A minibinder against a bacterial MSMEG_0570 family protein

The starting design is a helical minibinder of 78 residues that sits mainly against a helical face of its target, a bacterial MSMEG_0570 family protein. All structures and binding outcomes here are computed predictions, not measurements.

Target sequence: MPEINFKIQWPDGKQETCYSPSLVVKKYFESGECYTVSDFVARSREALTIASDRVQAKYGFPCSRAIGQLQRIETTAKRYDASSDKQVTFLGFE

Starting binder: SRERRRLVDEFVRIYERSPAAFERLLPNAMRHFRARRAARGGSPGTFLRDLRESLLDLYEEMTDDEIRRNIRRMRAAQ

In silico complex, binder last:
């Protein structure tokens, strides 16, 4: 399965390199685009859930690394109000 | 591809024969299908088409040989 990393910048300027075990994340993000924190979480949840589903279809187990990545994104996102207009910048794929 | 669609249709036929057996044998595929259909707005008239499309999406990064192995494994578990 083709793995990929993607890099983001949170509204406070801190950057994070994120992991996906599937290229499906390319369908959810455009390099250089900004997303509200809530929209970023929704897109990440959908993409990483599909990525884990694909790992499970191929290998028989969910992808713990993809699940952990989503949990980290959700935890960091809790620093912001759900109605916040603050944005995550999608820096690109690695 | 024509072969990929043929392989996916084998899973759809399992559902057509027994939805309960499909869910027992392929719970990951059923969960993926339900989530995808909810997100894309399915109707009763598109159910089997939506199932076929969800399986094509789920197996997109698998080879035909990997899909064939899954079919064989599932048939042996019946």
């Amino acid at each position: 399965m083709p793995e990929i990393n993607f890099k983001i910048q949170w509204p406070d300027g801190k950057q994070e390199t994120c992991y996906s075990p599937s290229l499906v994340v390319k369908k959810y993000f455009e390099s250089g685009e900004c997303y509200t924190v809530s929209d970023f979480v929704a897109r990440s949840r959908e993409a990483l859930t599909i990525a884990s589903d694909r790992v499970q279809a191929k290998y028989g187990f969910p992808c713990s690394r993809a699940i952990g990545q989503l949990q980290r994104i959700e935890t960091t996102a809790k620093r912001y109000d759900a109605s916040s207009d603050k944005q995550v910048t999608f820096l690109g794929f690695e | 591809s024509r072969e990929r669609r043929r392989l996916v249709d084998e899973f759809v036929r399992i559902y057509e024969r027994s939805p309960a057996a499909f869910e027992r044998l392929l719970p990951n595929a059923m969960r993926h299908f339900r989530a995808r259909r909810a997100a894309r707005g399915g109707s009763p008239g598109t159910f089997l088409r939506d199932l076929r499309e969800s399986l094509l999406d789920l197996y997109e990064e698998m080879t035909d040989d990997e899909i064939r192995r899954n079919i064989r494994r599932m048939r042996a578990a019946q």

Leu58, on binder helix 4, rests against target Asp53, Arg54 and Ala57. Around it, the binder's Asp57, Glu60 and Glu61 all form salt bridges with target Arg54. Binder helix 3 meets target Ile50, Asp53 and Gln56, while helix 5 reaches target Ala57 and Lys58. Below, residues belong to the binder unless marked as the target's, and each variant is made from the best design so far, the current lead.

With Leu26Met and Leu58Phe installed, the design is predicted to be a better binder. Loop residue 26, previously without a steady contact, now lies against target Asp53. Phe58 keeps leucine's partners, reaches target Ile50 and adds a backbone hydrogen bond to target Arg54. The pose shifts, moving Asn28 from target Gln56 toward target Thr49. The new side chains plausibly cover this surface more fully, though neither can be credited alone. Both are carried forward.

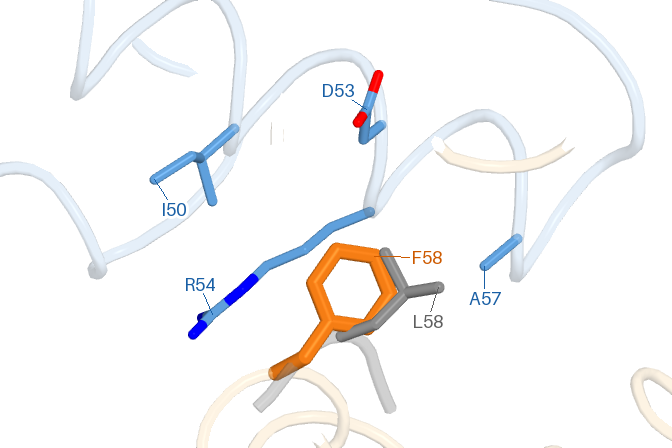
Leu58Phe beside target Ile50, Asp53, Arg54 and Ala57, with the old side chain gray, the new one orange and target residues blue. In every panel, a dashed line is a polar contact in that particular model; a bond that most other predictions lack is treated as absent in the text.

The Leu25His variant outperforms the current lead in predicted binding. Leucine and histidine alike only graze target Gln56 from helix 2, so the contacts do not explain the gain. His25 joins Met26 and Phe58 in the lead.

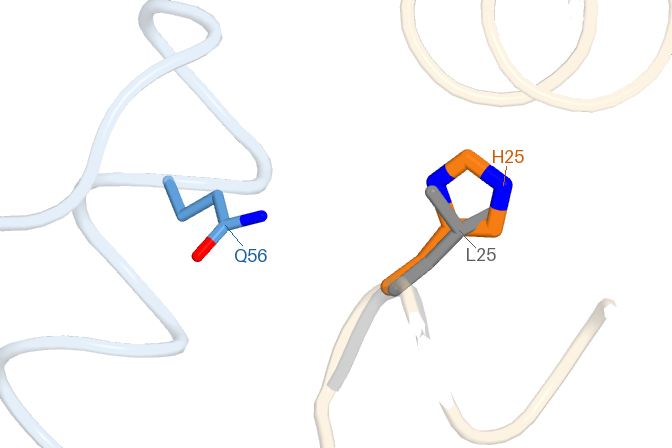
Leu25His beside target Gln56.

Phe58Glu reads as a large loss for modelled binding. Glutamate forms a salt bridge with target Arg54, but gives up the ring's packing and puts a negative charge near target Asp53. Asp57 also loses its own bridge to that arginine. Repulsion and lost packing probably outweigh the new ion pair.

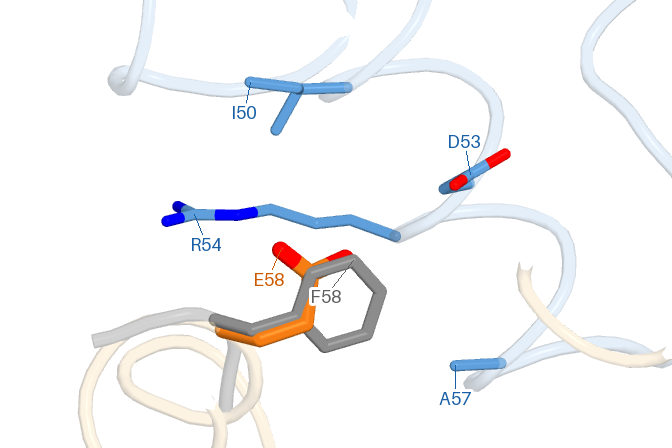
Phe58Glu with target Ile50, Asp53, Arg54 and Ala57.

For Met26Asn with Asn28Ser, predicted affinity is far lower than the lead's. Residue 26 lets go of target Asp53. On helix 3, Ser28 still touches that aspartate, but lacks asparagine's hydrogen bonds to it and the contact with target Thr49. The pose shifts, and Ala29 and His32 lose hydrogen bonds too. Together, the original residues appear to hold helix 3 in place.

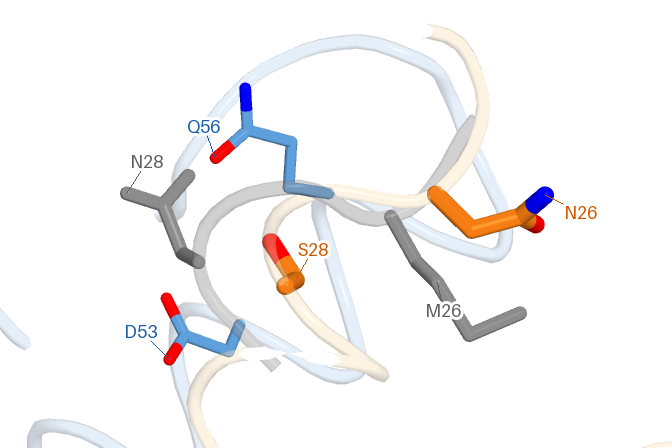
Asn28Ser and Met26Asn near target Asp53 and Gln56, with the old binder laid onto the new pose.

The Tyr59Phe variant is dropped, as it is predicted to bind far worse. Removing one hydroxyl from helix 4 leaves the binder without a reliable placement. Tyr59 only brushes target Ala57, so its interface contacts do not explain this; the hydroxyl may support the binder's own structure.

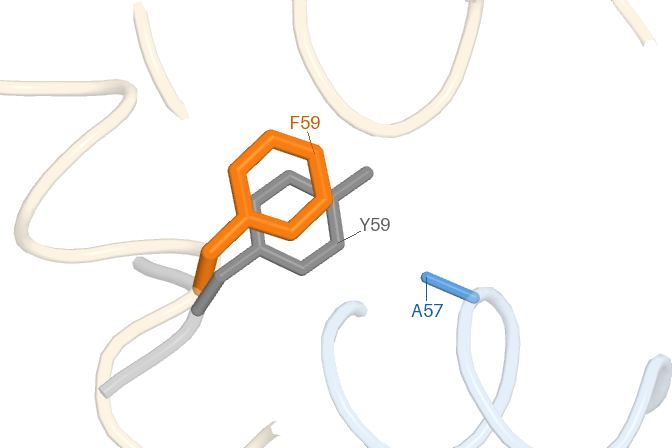
Tyr59Phe beside target Ala57.

The binder is next changed by His32Arg and Arg73Glu, with no net effect on predicted binding. On helix 3, Arg32 keeps histidine's packing against target Glu46 and Ile50, trades a hydrogen bond to target Thr49 for one to target Tyr28, and forms a salt bridge with target Glu46. On helix 5, Glu73 loses arginine's hydrogen bonds to the backbone of target Ala57 and Lys58, and elsewhere Phe58 slips off target Ile50. These changes may cancel, or each may matter little. The lead stands.

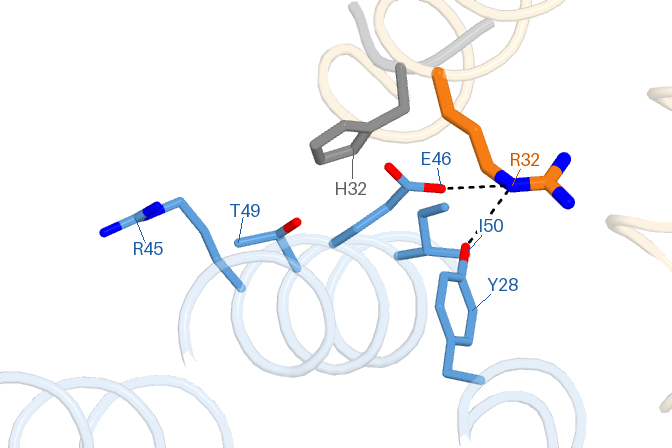
His32Arg with target Tyr28, Glu46, Thr49 and Ile50.

With Met62Trp and Arg73Lys installed, the design is expected to be a much poorer binder. Trp62, in the loop before helix 5, touches target Ala57 and Lys58 as methionine does, while Lys73 makes no lasting contact. The pose shifts, and Met26 and Asn28 lose contacts. Since the previous variant tolerates losing Arg73, tryptophan's bulk is a reasonable but unproven suspect.

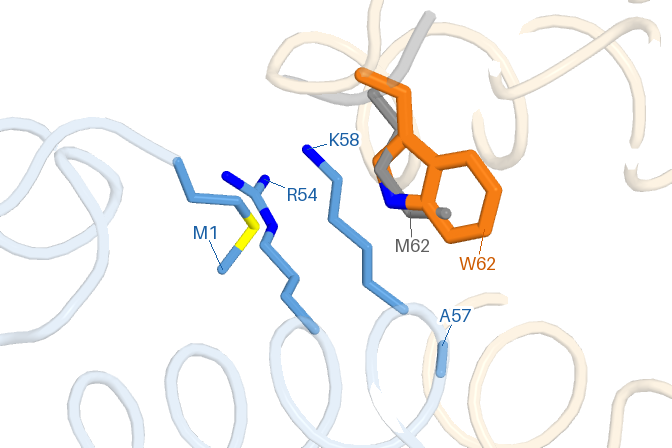
Met62Trp with target Met1, Arg54, Ala57 and Lys58.

The variant with Asn28Asp and Glu61Asp falls far short of the lead in modelled binding. No dependable pose emerges, so we must reason from the old contacts. Asp28 would put an acid where asparagine hydrogen-bonds to target Asp53. Loop residue Glu61 reaches target Ser22, Arg54 and the backbone of target Leu23, a network that the shorter aspartate may fail to span. Either mutation could be responsible.

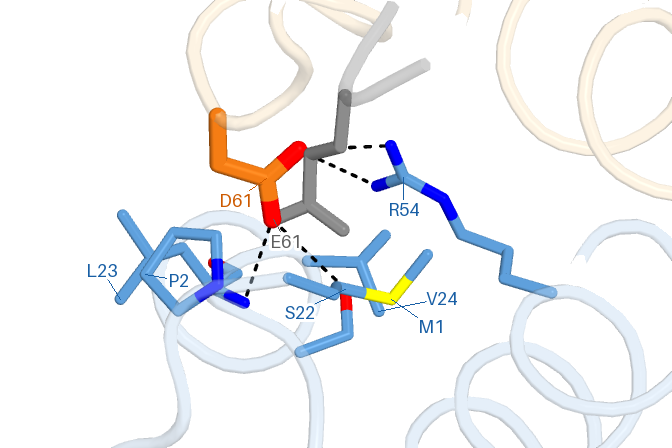
Glu61Asp with target Met1, Pro2, Ser22, Leu23 and Arg54.

His32Arg alone is a non-event for predicted binding and is not kept. Again the hydrogen bond moves from target Thr49 to target Tyr28, packing at position 32 persists, and Phe58 loses target Ile50. Comparison with the earlier pair suggests that Arg73Glu costs little, at least alongside Arg32.

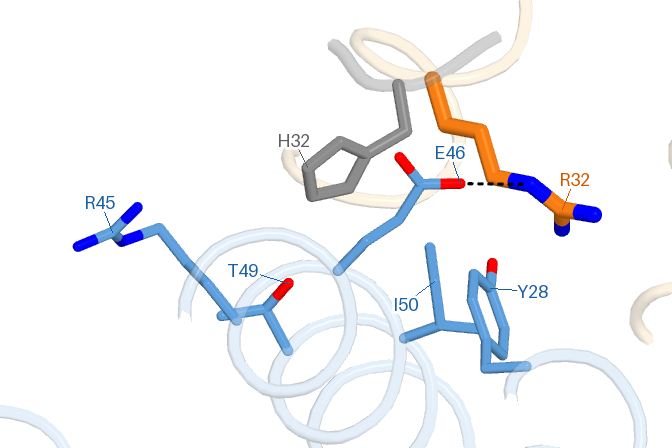
His32Arg among target Tyr28, Arg45, Glu46, Thr49 and Ile50.

For Glu60Gln with Glu66Trp, computed affinity is far lower. In the lead, loop residue Glu60 pairs with target Lys27 and Arg54, and Glu66 on helix 5 pairs with target Lys58. The variant cannot be placed with confidence. Removing two acids that face basic residues is a likely cause, but their shares cannot be separated.

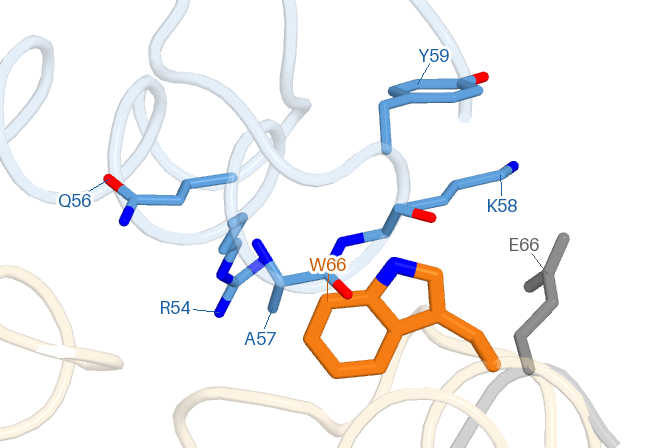
Glu66Trp near target Ala57, Lys58 and Tyr59, with the variant laid onto the earlier design's pose.

The Arg31Thr variant brings no predicted gain or loss, and the lead is unchanged. Although Arg31 on helix 3 pairs with target Asp53 in the starting design, in the lead it merely skims target Thr49, so there seems little to lose. Threonine makes no steady contact, and His32 gains a hydrogen bond to target Glu46.

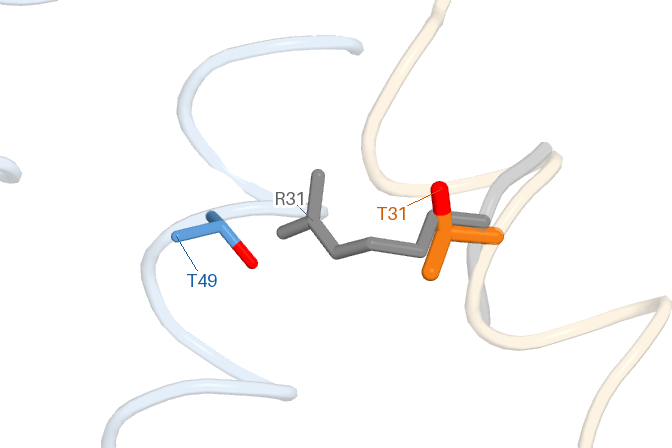
Arg31Thr beside target Thr49.

The binder is changed by Arg36Asp and Glu66Tyr, and severe impairment of predicted binding follows. Arg36 on helix 3 forms a salt bridge with target Glu46, which aspartate would tend to repel. Tyrosine cannot replace the charge pairing of Glu66 with target Lys58. With the pose uncertain, both explanations remain inferences.

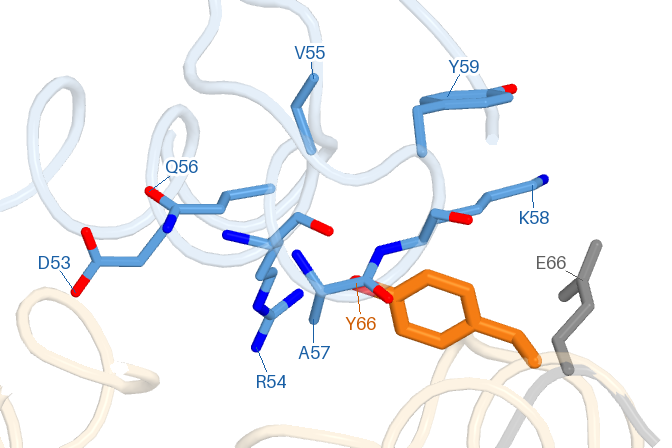
Glu66Tyr near target Ala57, Lys58 and Tyr59, with the variant laid onto the earlier design's pose.

With Glu61Ser installed, the design is predicted to be a weaker binder. Glutamate lies against target Met1 and Pro2, hydrogen-bonds to target Ser22 and the target Leu23 backbone, and pairs with target Arg54. Serine makes only glancing contact with target Met1 and Arg54. This single mutation suggests that the site needs glutamate's reach, its charge, or both.

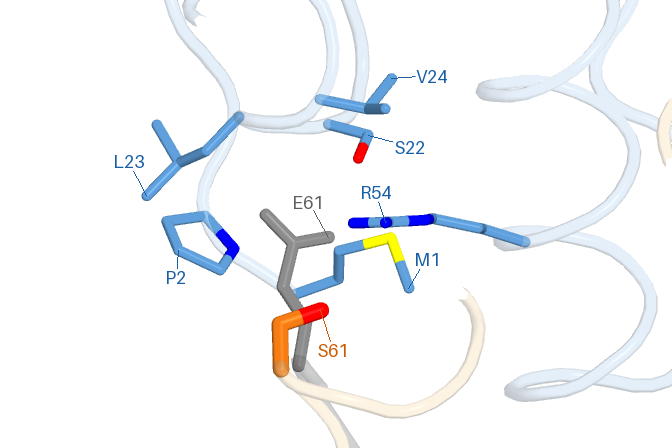
Glu61Ser with target Met1, Pro2, Ser22, Leu23 and Arg54.

The variant with Pro27Glu and Met62Gln underperforms the lead in modelled binding. Residue 27, at the start of helix 3, hardly meets target Asp53 in either form. Gln62 keeps target Lys58 but loses target Ala57, and Met26, Arg36 and Arg73 also lose contacts. A polar residue may suit position 62 poorly, or proline may help shape the turn beside Met26.

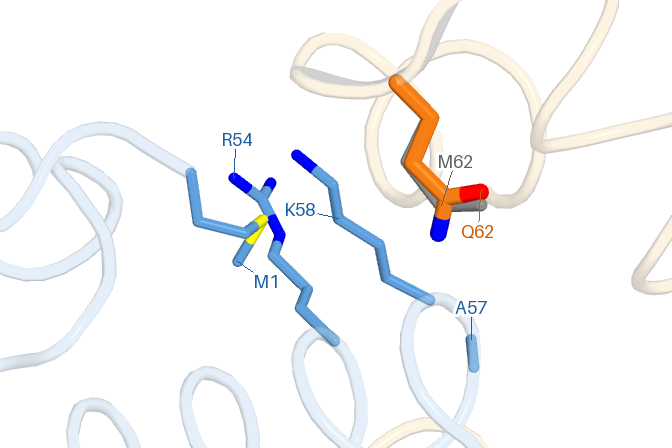
Met62Gln with target Met1, Arg54, Ala57 and Lys58.

Asp57Glu with Phe58Leu amounts to a loss for predicted binding. Glu57 keeps the charge and the backbone hydrogen bond, yet loses the salt bridges to target Lys27 and Arg54. Leu58 no longer reaches target Ile50, and the pose shifts, taking Met26 off target Asp53. Side-chain shape seems to matter on helix 4 even when the chemistry is conserved, though neither mutation is isolated.

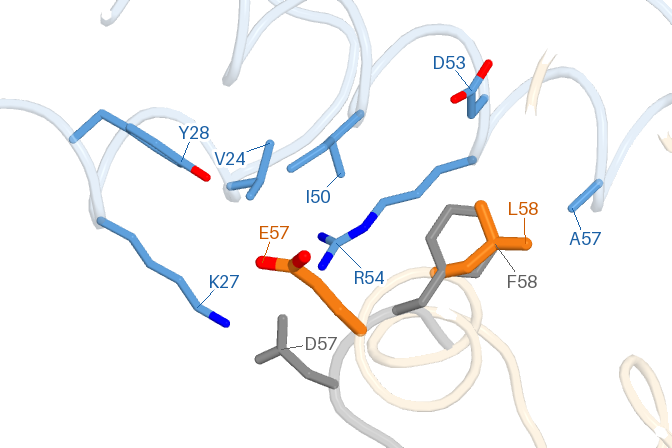
Phe58Leu and Asp57Glu with target Lys27, Ile50, Asp53, Arg54 and Ala57.

For His32Arg with Met62Phe, expected affinity is similar to the lead's, and neither is kept. Arg32 again bonds to target Tyr28. Phe62 retains target Ala57 and Lys58 and adds target Arg54, while Asp57 loses its bridge to that arginine and Glu60 its packing against it. Position 62 apparently accepts a nonpolar ring of moderate size.

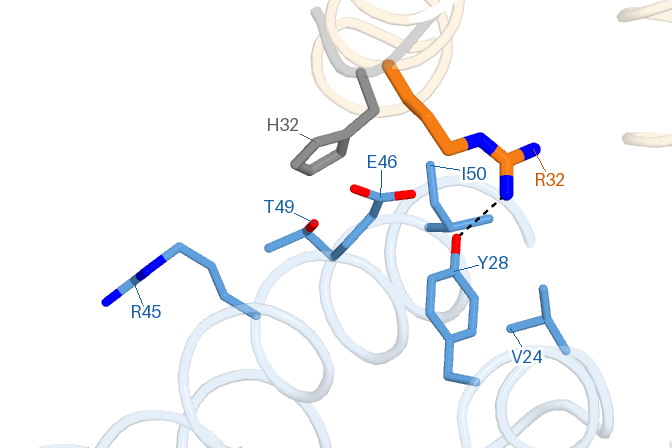
His32Arg with target Val24, Tyr28, Glu46, Thr49 and Ile50.

The variant with Ala29Asn and Arg73Gln is set aside, with weaker predicted binding. On helix 3, the backbone hydrogen bond from Ala29 to target Asp53 gives way to faint contact with target Ile50 and Asp53. Gln73 loses arginine's bonds to the target backbone. The earlier tolerance of Glu73 points toward crowding at position 29, without proving it.

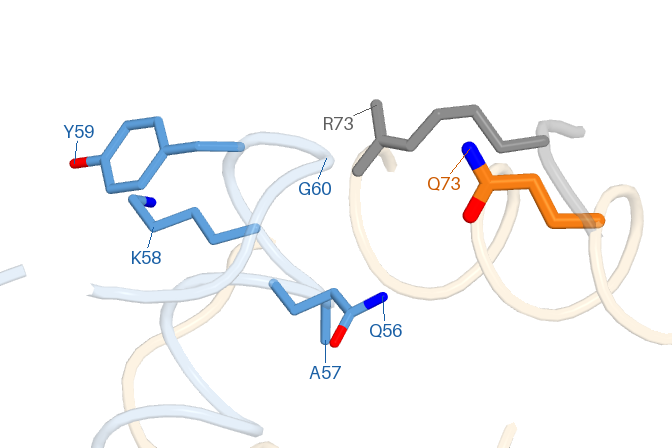
Arg73Gln with target Ala57, Lys58 and Gly60.

The binder is changed by Phe58Met and Tyr59Phe, and modelled binding is greatly impaired. Met58 holds target Arg54 and Ala57 but loses target Ile50 and Asp53, while Phe59 settles against target Ala57. Met26 and Asn28 lose contacts as well. Tyr59Phe alone already gives a large predicted loss, so methionine's share is unknown.

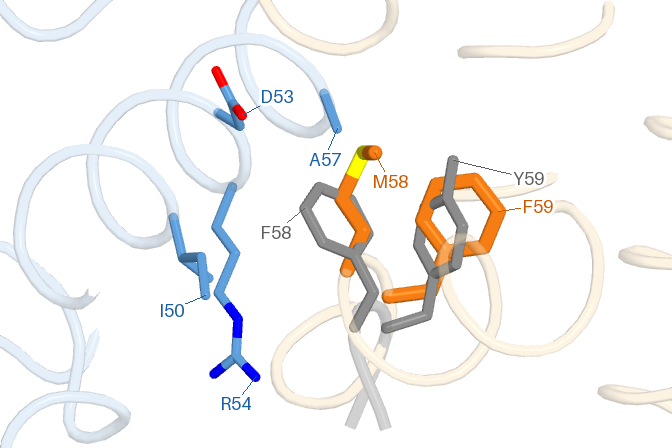
Phe58Met and Tyr59Phe with target Ile50, Asp53, Arg54 and Ala57.

The best design overall carries Leu25His, Leu26Met and Leu58Phe. It is predicted to bind far better than the start, with a confidently modelled interface.

Final binder: SRERRRLVDEFVRIYERSPAAFERHMPNAMRHFRARRAARGGSPGTFLRDLRESLLDFYEEMTDDEIRRNIRRMRAAQ

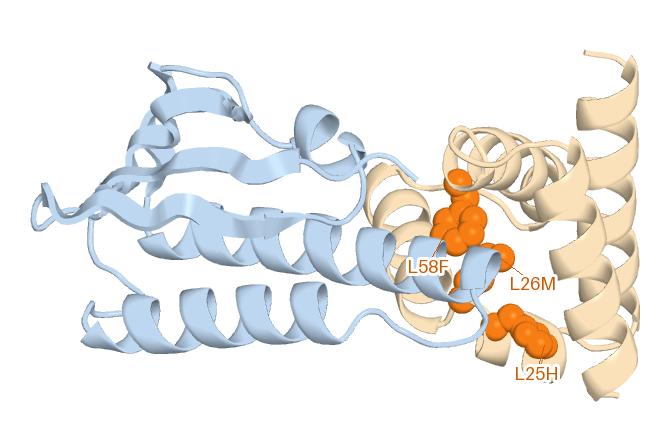
The whole final complex, with the target pale blue, the binder pale orange and side chains that differ from the start as orange spheres.

The predictions favor a binder that covers the target helix from Ile50 to Ala57 with nonpolar side chains and answers the surrounding charges. At the center they favor Phe58, together with Met26, a hydrogen-bonding Asn28 and a small Ala29 around target Asp53. Toward target Lys27, Arg54 and Lys58 they favor the acids Asp57, Glu60, Glu61 and Glu66, with the most direct evidence for Glu61, and opposite target Glu46 they favor Arg36. Position 62 suits methionine or phenylalanine. His25 and Tyr59 are preferred for reasons the contacts do not reveal, while positions 31 and 32 have some latitude.

The clearest things to avoid are an acid at 58, serine at 61 and loss of the Tyr59 hydroxyl. Paired mutations also argue, less directly, against removing or resizing the interface acids, reversing the charge at 36, and placing tryptophan or glutamine at 62.